Fitting a helical minibinder to a CheW-like protein

The site on this CheW-like domain-containing protein from Pseudomonadota mixes oily and charged surfaces. Phenylalanine, leucine, valine and methionine side chains on its helices and strands lie among arginines and other polar groups. A binder has to cover the nonpolar patches while leaving the nearby polar groups with a partner or with water.

Target sequence: MSKRFNLREFQQSVLDRMQAQAAGGGSRVSTLGVQVGDESWLVDMADINEVMSPPPLTRVPLTKPWYCGVANVRGNLYSIVDISLYNGGAEIPHEGQSRVLLLGQKFAFNAGLLVSRVLGLRNATEWERTEQDGKVLLRDGSGQVWHKLEIAQLLQQPEFLQIGA

Starting binder, 85 residues in three helices: SDLEFADEFMKKIFKRLKEEGPESLAMEILFDAYAKLDELEDLKEEAETEEEKEEIEEQMKELKKLIKKLEEVIKELREKEKKKQ

All structures and outcomes here are computed, not measured, with each effect resting on a model's score for the predicted interface. Each variant is compared with the template, the best design up to that point. Target residues are marked as such, and all others belong to the binder.

1. What follows from Leu43 to Tyr together with Gln59 to Met? Leu43 in helix 2 and Gln59 in helix 3 both rest against target Phe5, and Gln59 also hydrogen bonds to its backbone. Predicted affinity is about the same, so the template stands. Both new residues contact target Phe5, and Met59 reaches target Asn6. The added packing may offset the lost hydrogen bond.

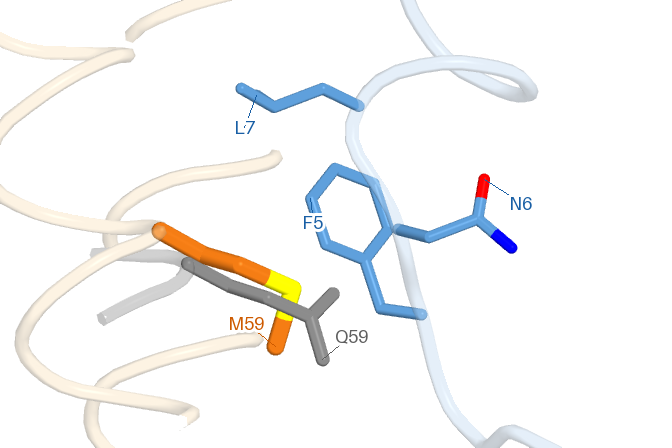
Gln59 to Met near target Phe5, Asn6 and Leu7, with the old side chain gray, the new one orange and target residues blue. The close-ups each come from a single predicted structure, whose polar contacts are dashed; the discussion ignores those that don't recur across predictions.

2. What does Phe9 to Leu do in helix 1? The ring lies against target Leu15. The calculation has no real preference, and Phe9 stays. Leucine touches the same target residue, suggesting that an aliphatic side chain can also serve here.

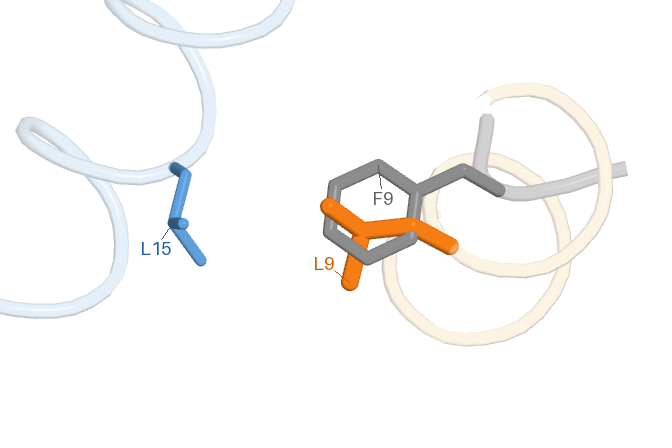
Phe9 to Leu beside target Leu15.

3. How does Glu39 to Gln fare? This helix 2 glutamate has no steady contact with the target. The edit is computed to be neutral and is not kept. Glutamine finds no lasting partner either, so the charge probably matters little.

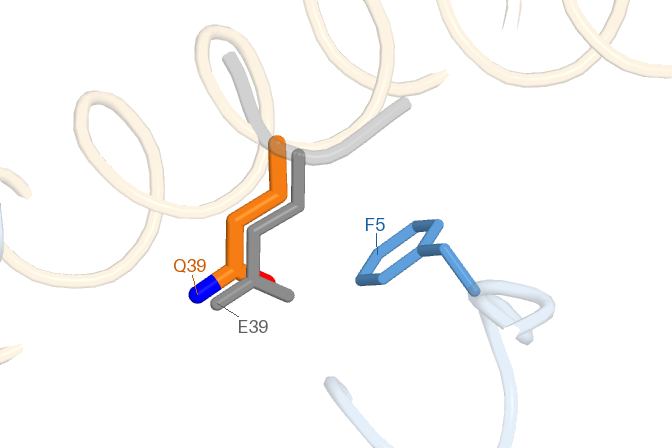
Glu39 to Gln, with target Phe5.

4. What happens with Asp2 to Glu and Phe5 to Trp? In helix 1, Asp2 forms a salt bridge with target Arg8, and the binder's Phe5 packs against that same arginine. The variant is level with the template by the score and is set aside. Glu2 loses the bridge, while Trp5 keeps the ring contact. In helix 3, Glu62 gains packing on target Leu7 and Gln59 loses its hydrogen bond, so gains and losses may cancel.

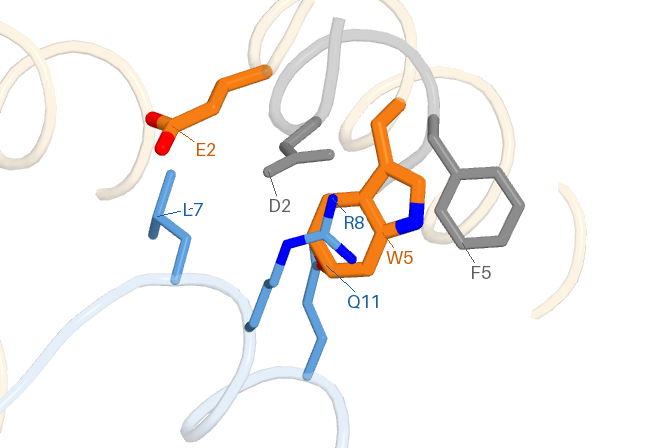
Asp2 to Glu and Phe5 to Trp near target Leu7, Arg8 and Gln11, with the old binder laid onto the new pose.

5. What comes of shortening an acid, with Glu55 to Asp? Glu55 in helix 3 pairs with target Arg4. By the model, binding is about as likely as before, and Glu55 remains. Aspartate keeps the salt bridge and also packs against the arginine, so either length seems to reach.

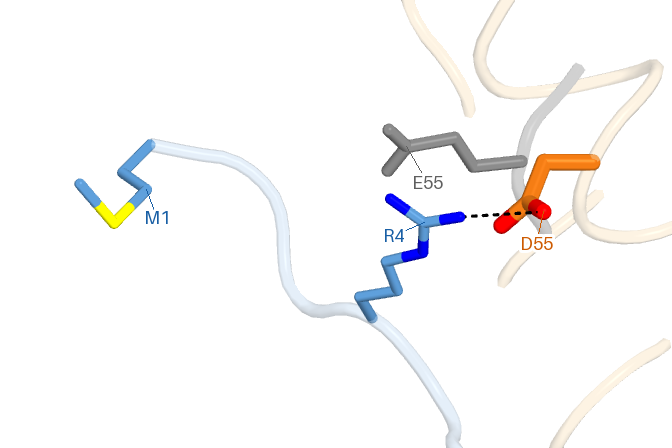
Glu55 to Asp near target Met1 and Arg4.

6. What does the charge reversal Glu71 to Arg bring? Glu71 in helix 3 only grazes target Val51. Predicted affinity hardly moves, and the edit is dropped. Arg71 gains a salt bridge with target Glu50 and a hydrogen bond to the backbone of target Val51. It also sits close to target Arg74, where repulsion may cancel the benefit.

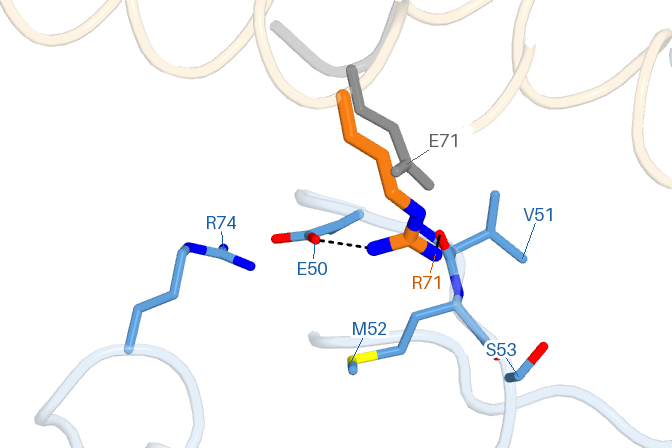
Glu71 to Arg among target Glu50, Val51, Met52, Ser53 and Arg74.

7. How do Leu40 to Met and Glu71 to Phe perform together? Leu40 in helix 2 leans on target Phe5, while Glu71 is at the fringe of target Val51. The pair is neither favored nor disfavored by the calculation, and the template is unchanged. Neither new residue holds a steady target contact, which suggests that both positions are peripheral.

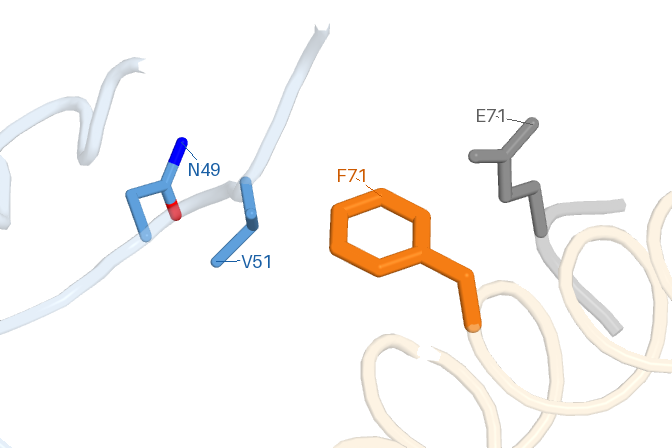
Glu71 to Phe near target Asn49 and Val51.

8. What is the effect of Arg78 to Lys? Near the end of helix 3, Arg78 packs against target Asn49 and hydrogen bonds to its side chain and backbone. Predicted affinity is higher, and this variant becomes the template. Lysine keeps that hydrogen bonding, while Met27 and Leu30 gain contact with target Glu50 and Val51, respectively. The slimmer tip may let helix 2 settle against this strand.

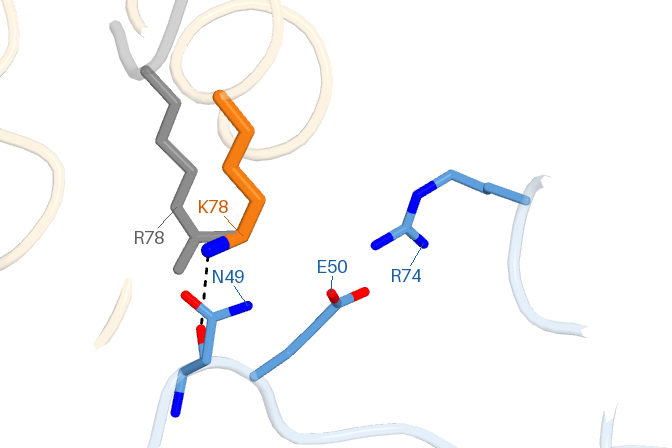
Arg78 to Lys near target Asn49, Glu50 and Arg74.

9. Where does Leu25 to Met lead? Early in helix 2, Leu25 lies against target Arg17, Met18 and Gln21. The edit is computed to be favorable and is carried forward. Met25 keeps target Met18 and Gln21, and helix 1 rearranges its contacts: Phe5, Phe9 and Lys12 gain target Gln11, Val14 and Leu15, respectively, as Met10 loses its hold. A flexible, unbranched side chain may allow a better fit along the target helix.

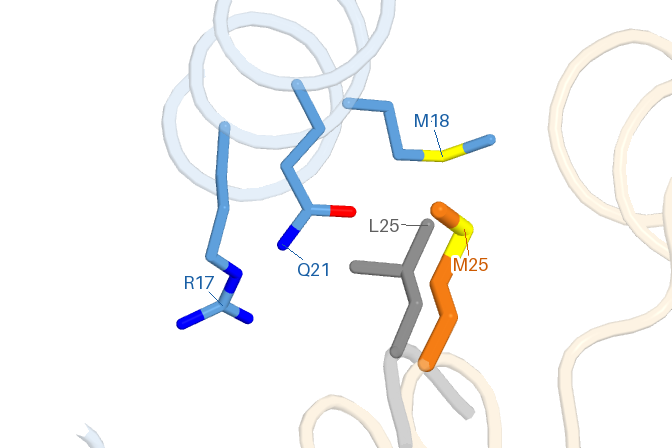
Leu25 to Met beside target Arg17, Met18 and Gln21.

10. How does Glu39 to Gln behave in this template? Glu39 now brushes target Phe5 and Arg117. The model finds the variant about equally likely to bind, so glutamate stays. Gln39 makes the same faint contacts, apparently too slight for the charge to count.

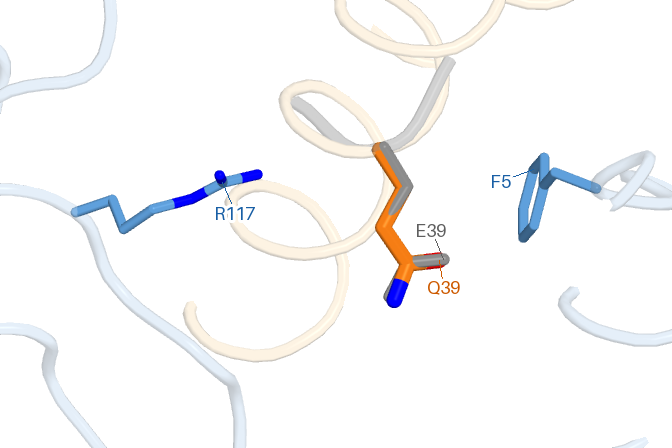
Glu39 to Gln near target Phe5 and Arg117.

11. What results from Glu41 to Ala with Lys78 to Leu? Glu41 in helix 2 scarcely meets target Gln97, whereas Lys78 hydrogen bonds to target Asn49 and packs on target Glu50. The variant is inferior by the score and is discarded. Ala41 remains marginal, and Leu78 only skims target Glu50 and Arg74. Leucine's side chain cannot donate hydrogen bonds, which is the likelier cause, though the edits are not separated.

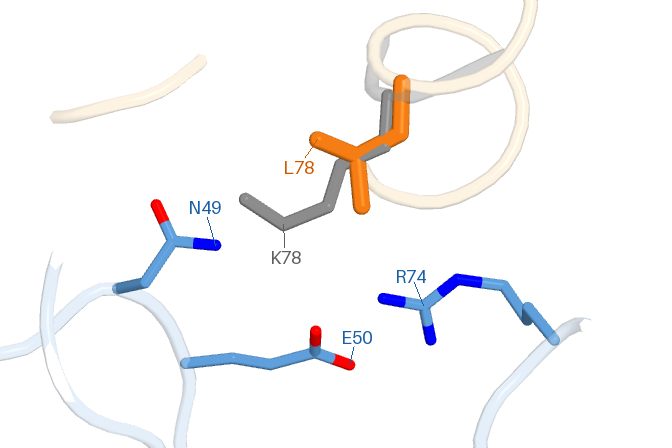
Lys78 to Leu near target Asn49, Glu50 and Arg74.

12. What do Phe9 to Met and Ala35 to Gly do together? Phe9 now spans target Gln11, Val14 and Leu15, and Ala35 in helix 2 sits on target Leu119. Predicted affinity is much lower, and neither edit is kept. Met9 retains only target Leu15, Gly35 nearly loses contact, and Arg16 gives up a hydrogen bond to the backbone of target Met18. Both edits thin the packing, and glycine tends to destabilize helices, so either or both could be responsible.

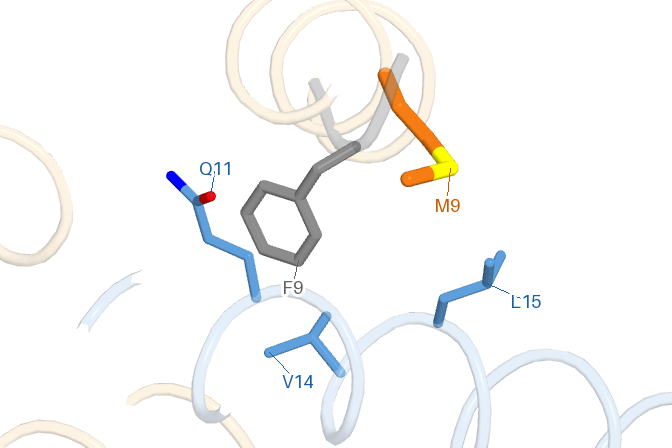
Phe9 to Met beside target Gln11, Val14 and Leu15.

13. How does the pair Ile13 to Val and Met27 to Leu turn out? Ile13 in helix 1 touches target Leu15 and Met18, and Met27 in helix 2 touches target Glu50. The calculation favors the variant, which becomes the template. Val13 keeps only target Met18, while Leu27 keeps target Glu50 and adds target Met45. That nonpolar contact may help, but neither edit can be credited alone.

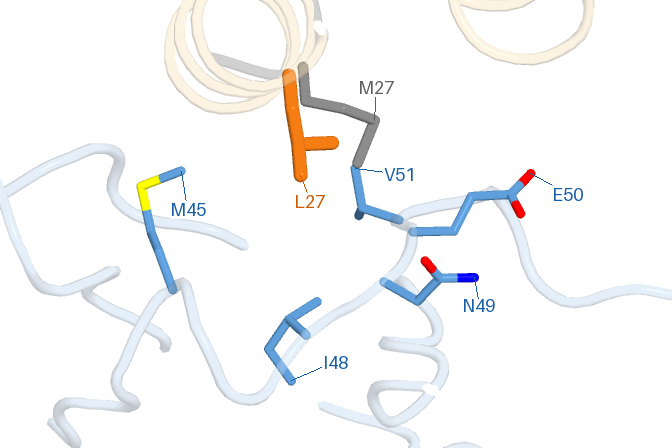
Met27 to Leu near target Met45, Ile48, Asn49, Glu50 and Val51.

14. What happens when the edit is Lys78 to Arg? The lysine bonds to the side chain and backbone of target Asn49 and rests on target Glu50. The variant is far less likely to bind, by the model, so lysine stays. Arg78 keeps only the side-chain bond, and Leu30 and Tyr34 lose their packing on target Val51 and Arg99, respectively. As variant 8 also suggests, the bulkier tip may hinder the seating of helix 2.

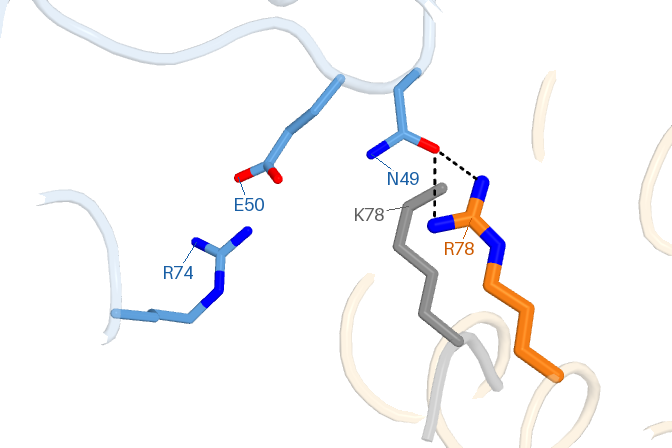
Lys78 to Arg near target Asn49, Glu50 and Arg74.

15. What comes of two amides, Asp32 to Asn and Lys75 to Gln? Asp32 in helix 2 packs on target Phe10, pairs with target Arg17 and hydrogen bonds to the backbone of target Leu121. Lys75 in helix 3 lies against target Arg74. The variant is superior by the score and becomes the template. Asn32 keeps the packing and backbone bond, while Glu28 takes up the salt bridge. Gln75 hydrogen bonds to target Glu50 and Arg74. Removing a positive charge beside an arginine could help, as could removing an acid beside a ring, but their shares are unknown.

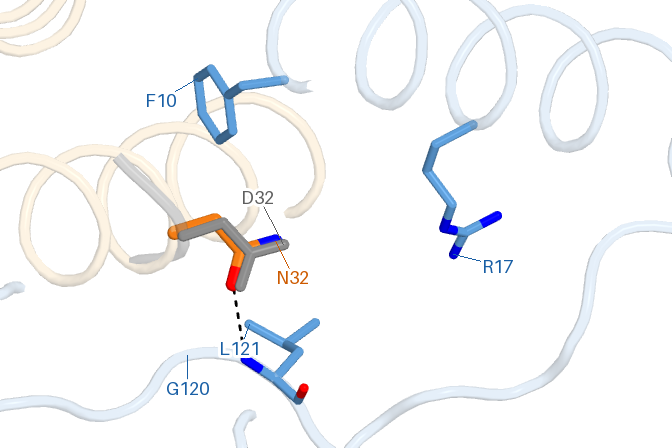
Asp32 to Asn near target Phe10, Arg17, Gly120 and Leu121.

16. How does Leu43 to Lys compare? The leucine packs on target Arg4 and Phe5. The edit is computed to be unfavorable and is not adopted. Lys43 keeps target Phe5 but loses target Arg4. Positive charge probably suits this neighborhood poorly, whereas uncharged tyrosine is tolerated in variant 1.

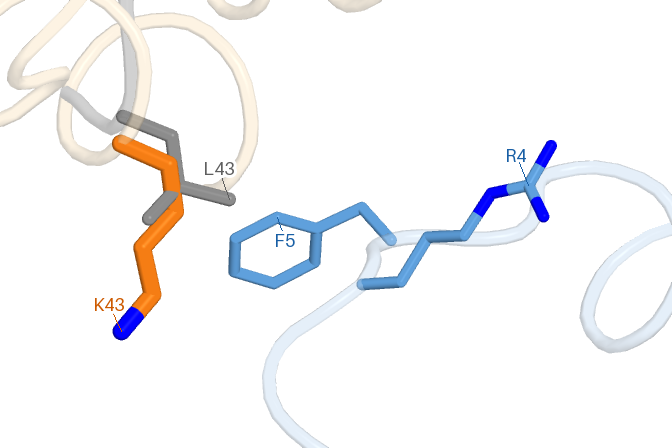
Leu43 to Lys beside target Arg4 and Phe5.

17. What does Val13 to Thr change? Val13 rests on target Met18. The calculation disfavors the edit, and valine remains. Threonine keeps the contact, but neighboring Ile29 loses its own with target Met18. Since the shapes are similar, the likely cost is a hydroxyl in a nonpolar cluster.

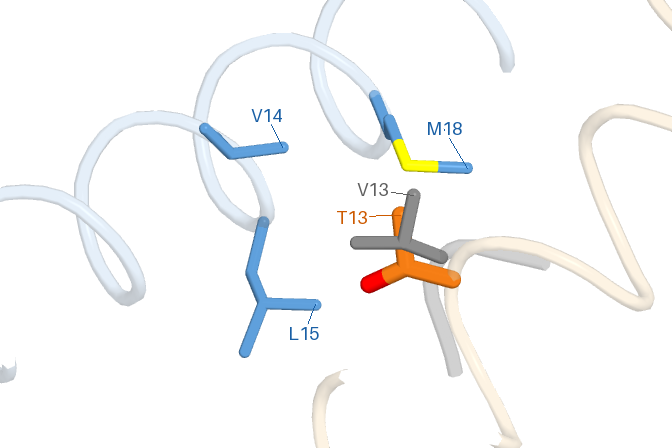
Val13 to Thr near target Val14, Leu15 and Met18.

The best design overall is variant 15, which carries Val13, Met25, Leu27, Asn32, Gln75 and Lys78. Its predicted affinity is much higher than that of the starting binder, and the model is confident in its interface.

Final binder sequence: SDLEFADEFMKKVFKRLKEEGPESMALEILFNAYAKLDELEDLKEEAETEEEKEEIEEQMKELKKLIKKLEEVIQELKEKEKKKQ

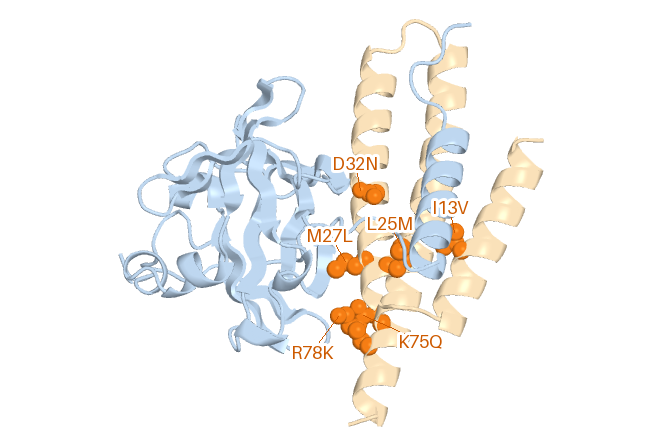
The final complex, with the target pale blue, the binder pale orange and side chains that differ from the start as orange spheres.

The predictions favor nonpolar cover for the target helix around Val14, Leu15 and Met18, supplied by the binder's Phe9, Val13, Met25 and Ile29. On the target's strands, Leu30, Phe31 and Tyr34 cover target Val51, and Ala35 meets target Val118 and Leu119, although of these only Ala35 is ever edited. Leu43 provides an uncharged surface for target Arg4 and Phe5.

Around this packing, the preferred design has lysine at 78 to hydrogen bond with target Asn49, and neutral amides at 32 and 75, supported as a pair. The acids Asp2, Glu28, Asp38 and Asp42 meet target Arg8, Arg17, Arg99 and Arg117, respectively. The substitutions tried at binder positions 39, 55 and 71 make little computed difference.

The predictions argue against arginine at 78, lysine at 43 and threonine at 13. They also disfavor Leu78 combined with Ala41 and, strongly, Met9 combined with Gly35.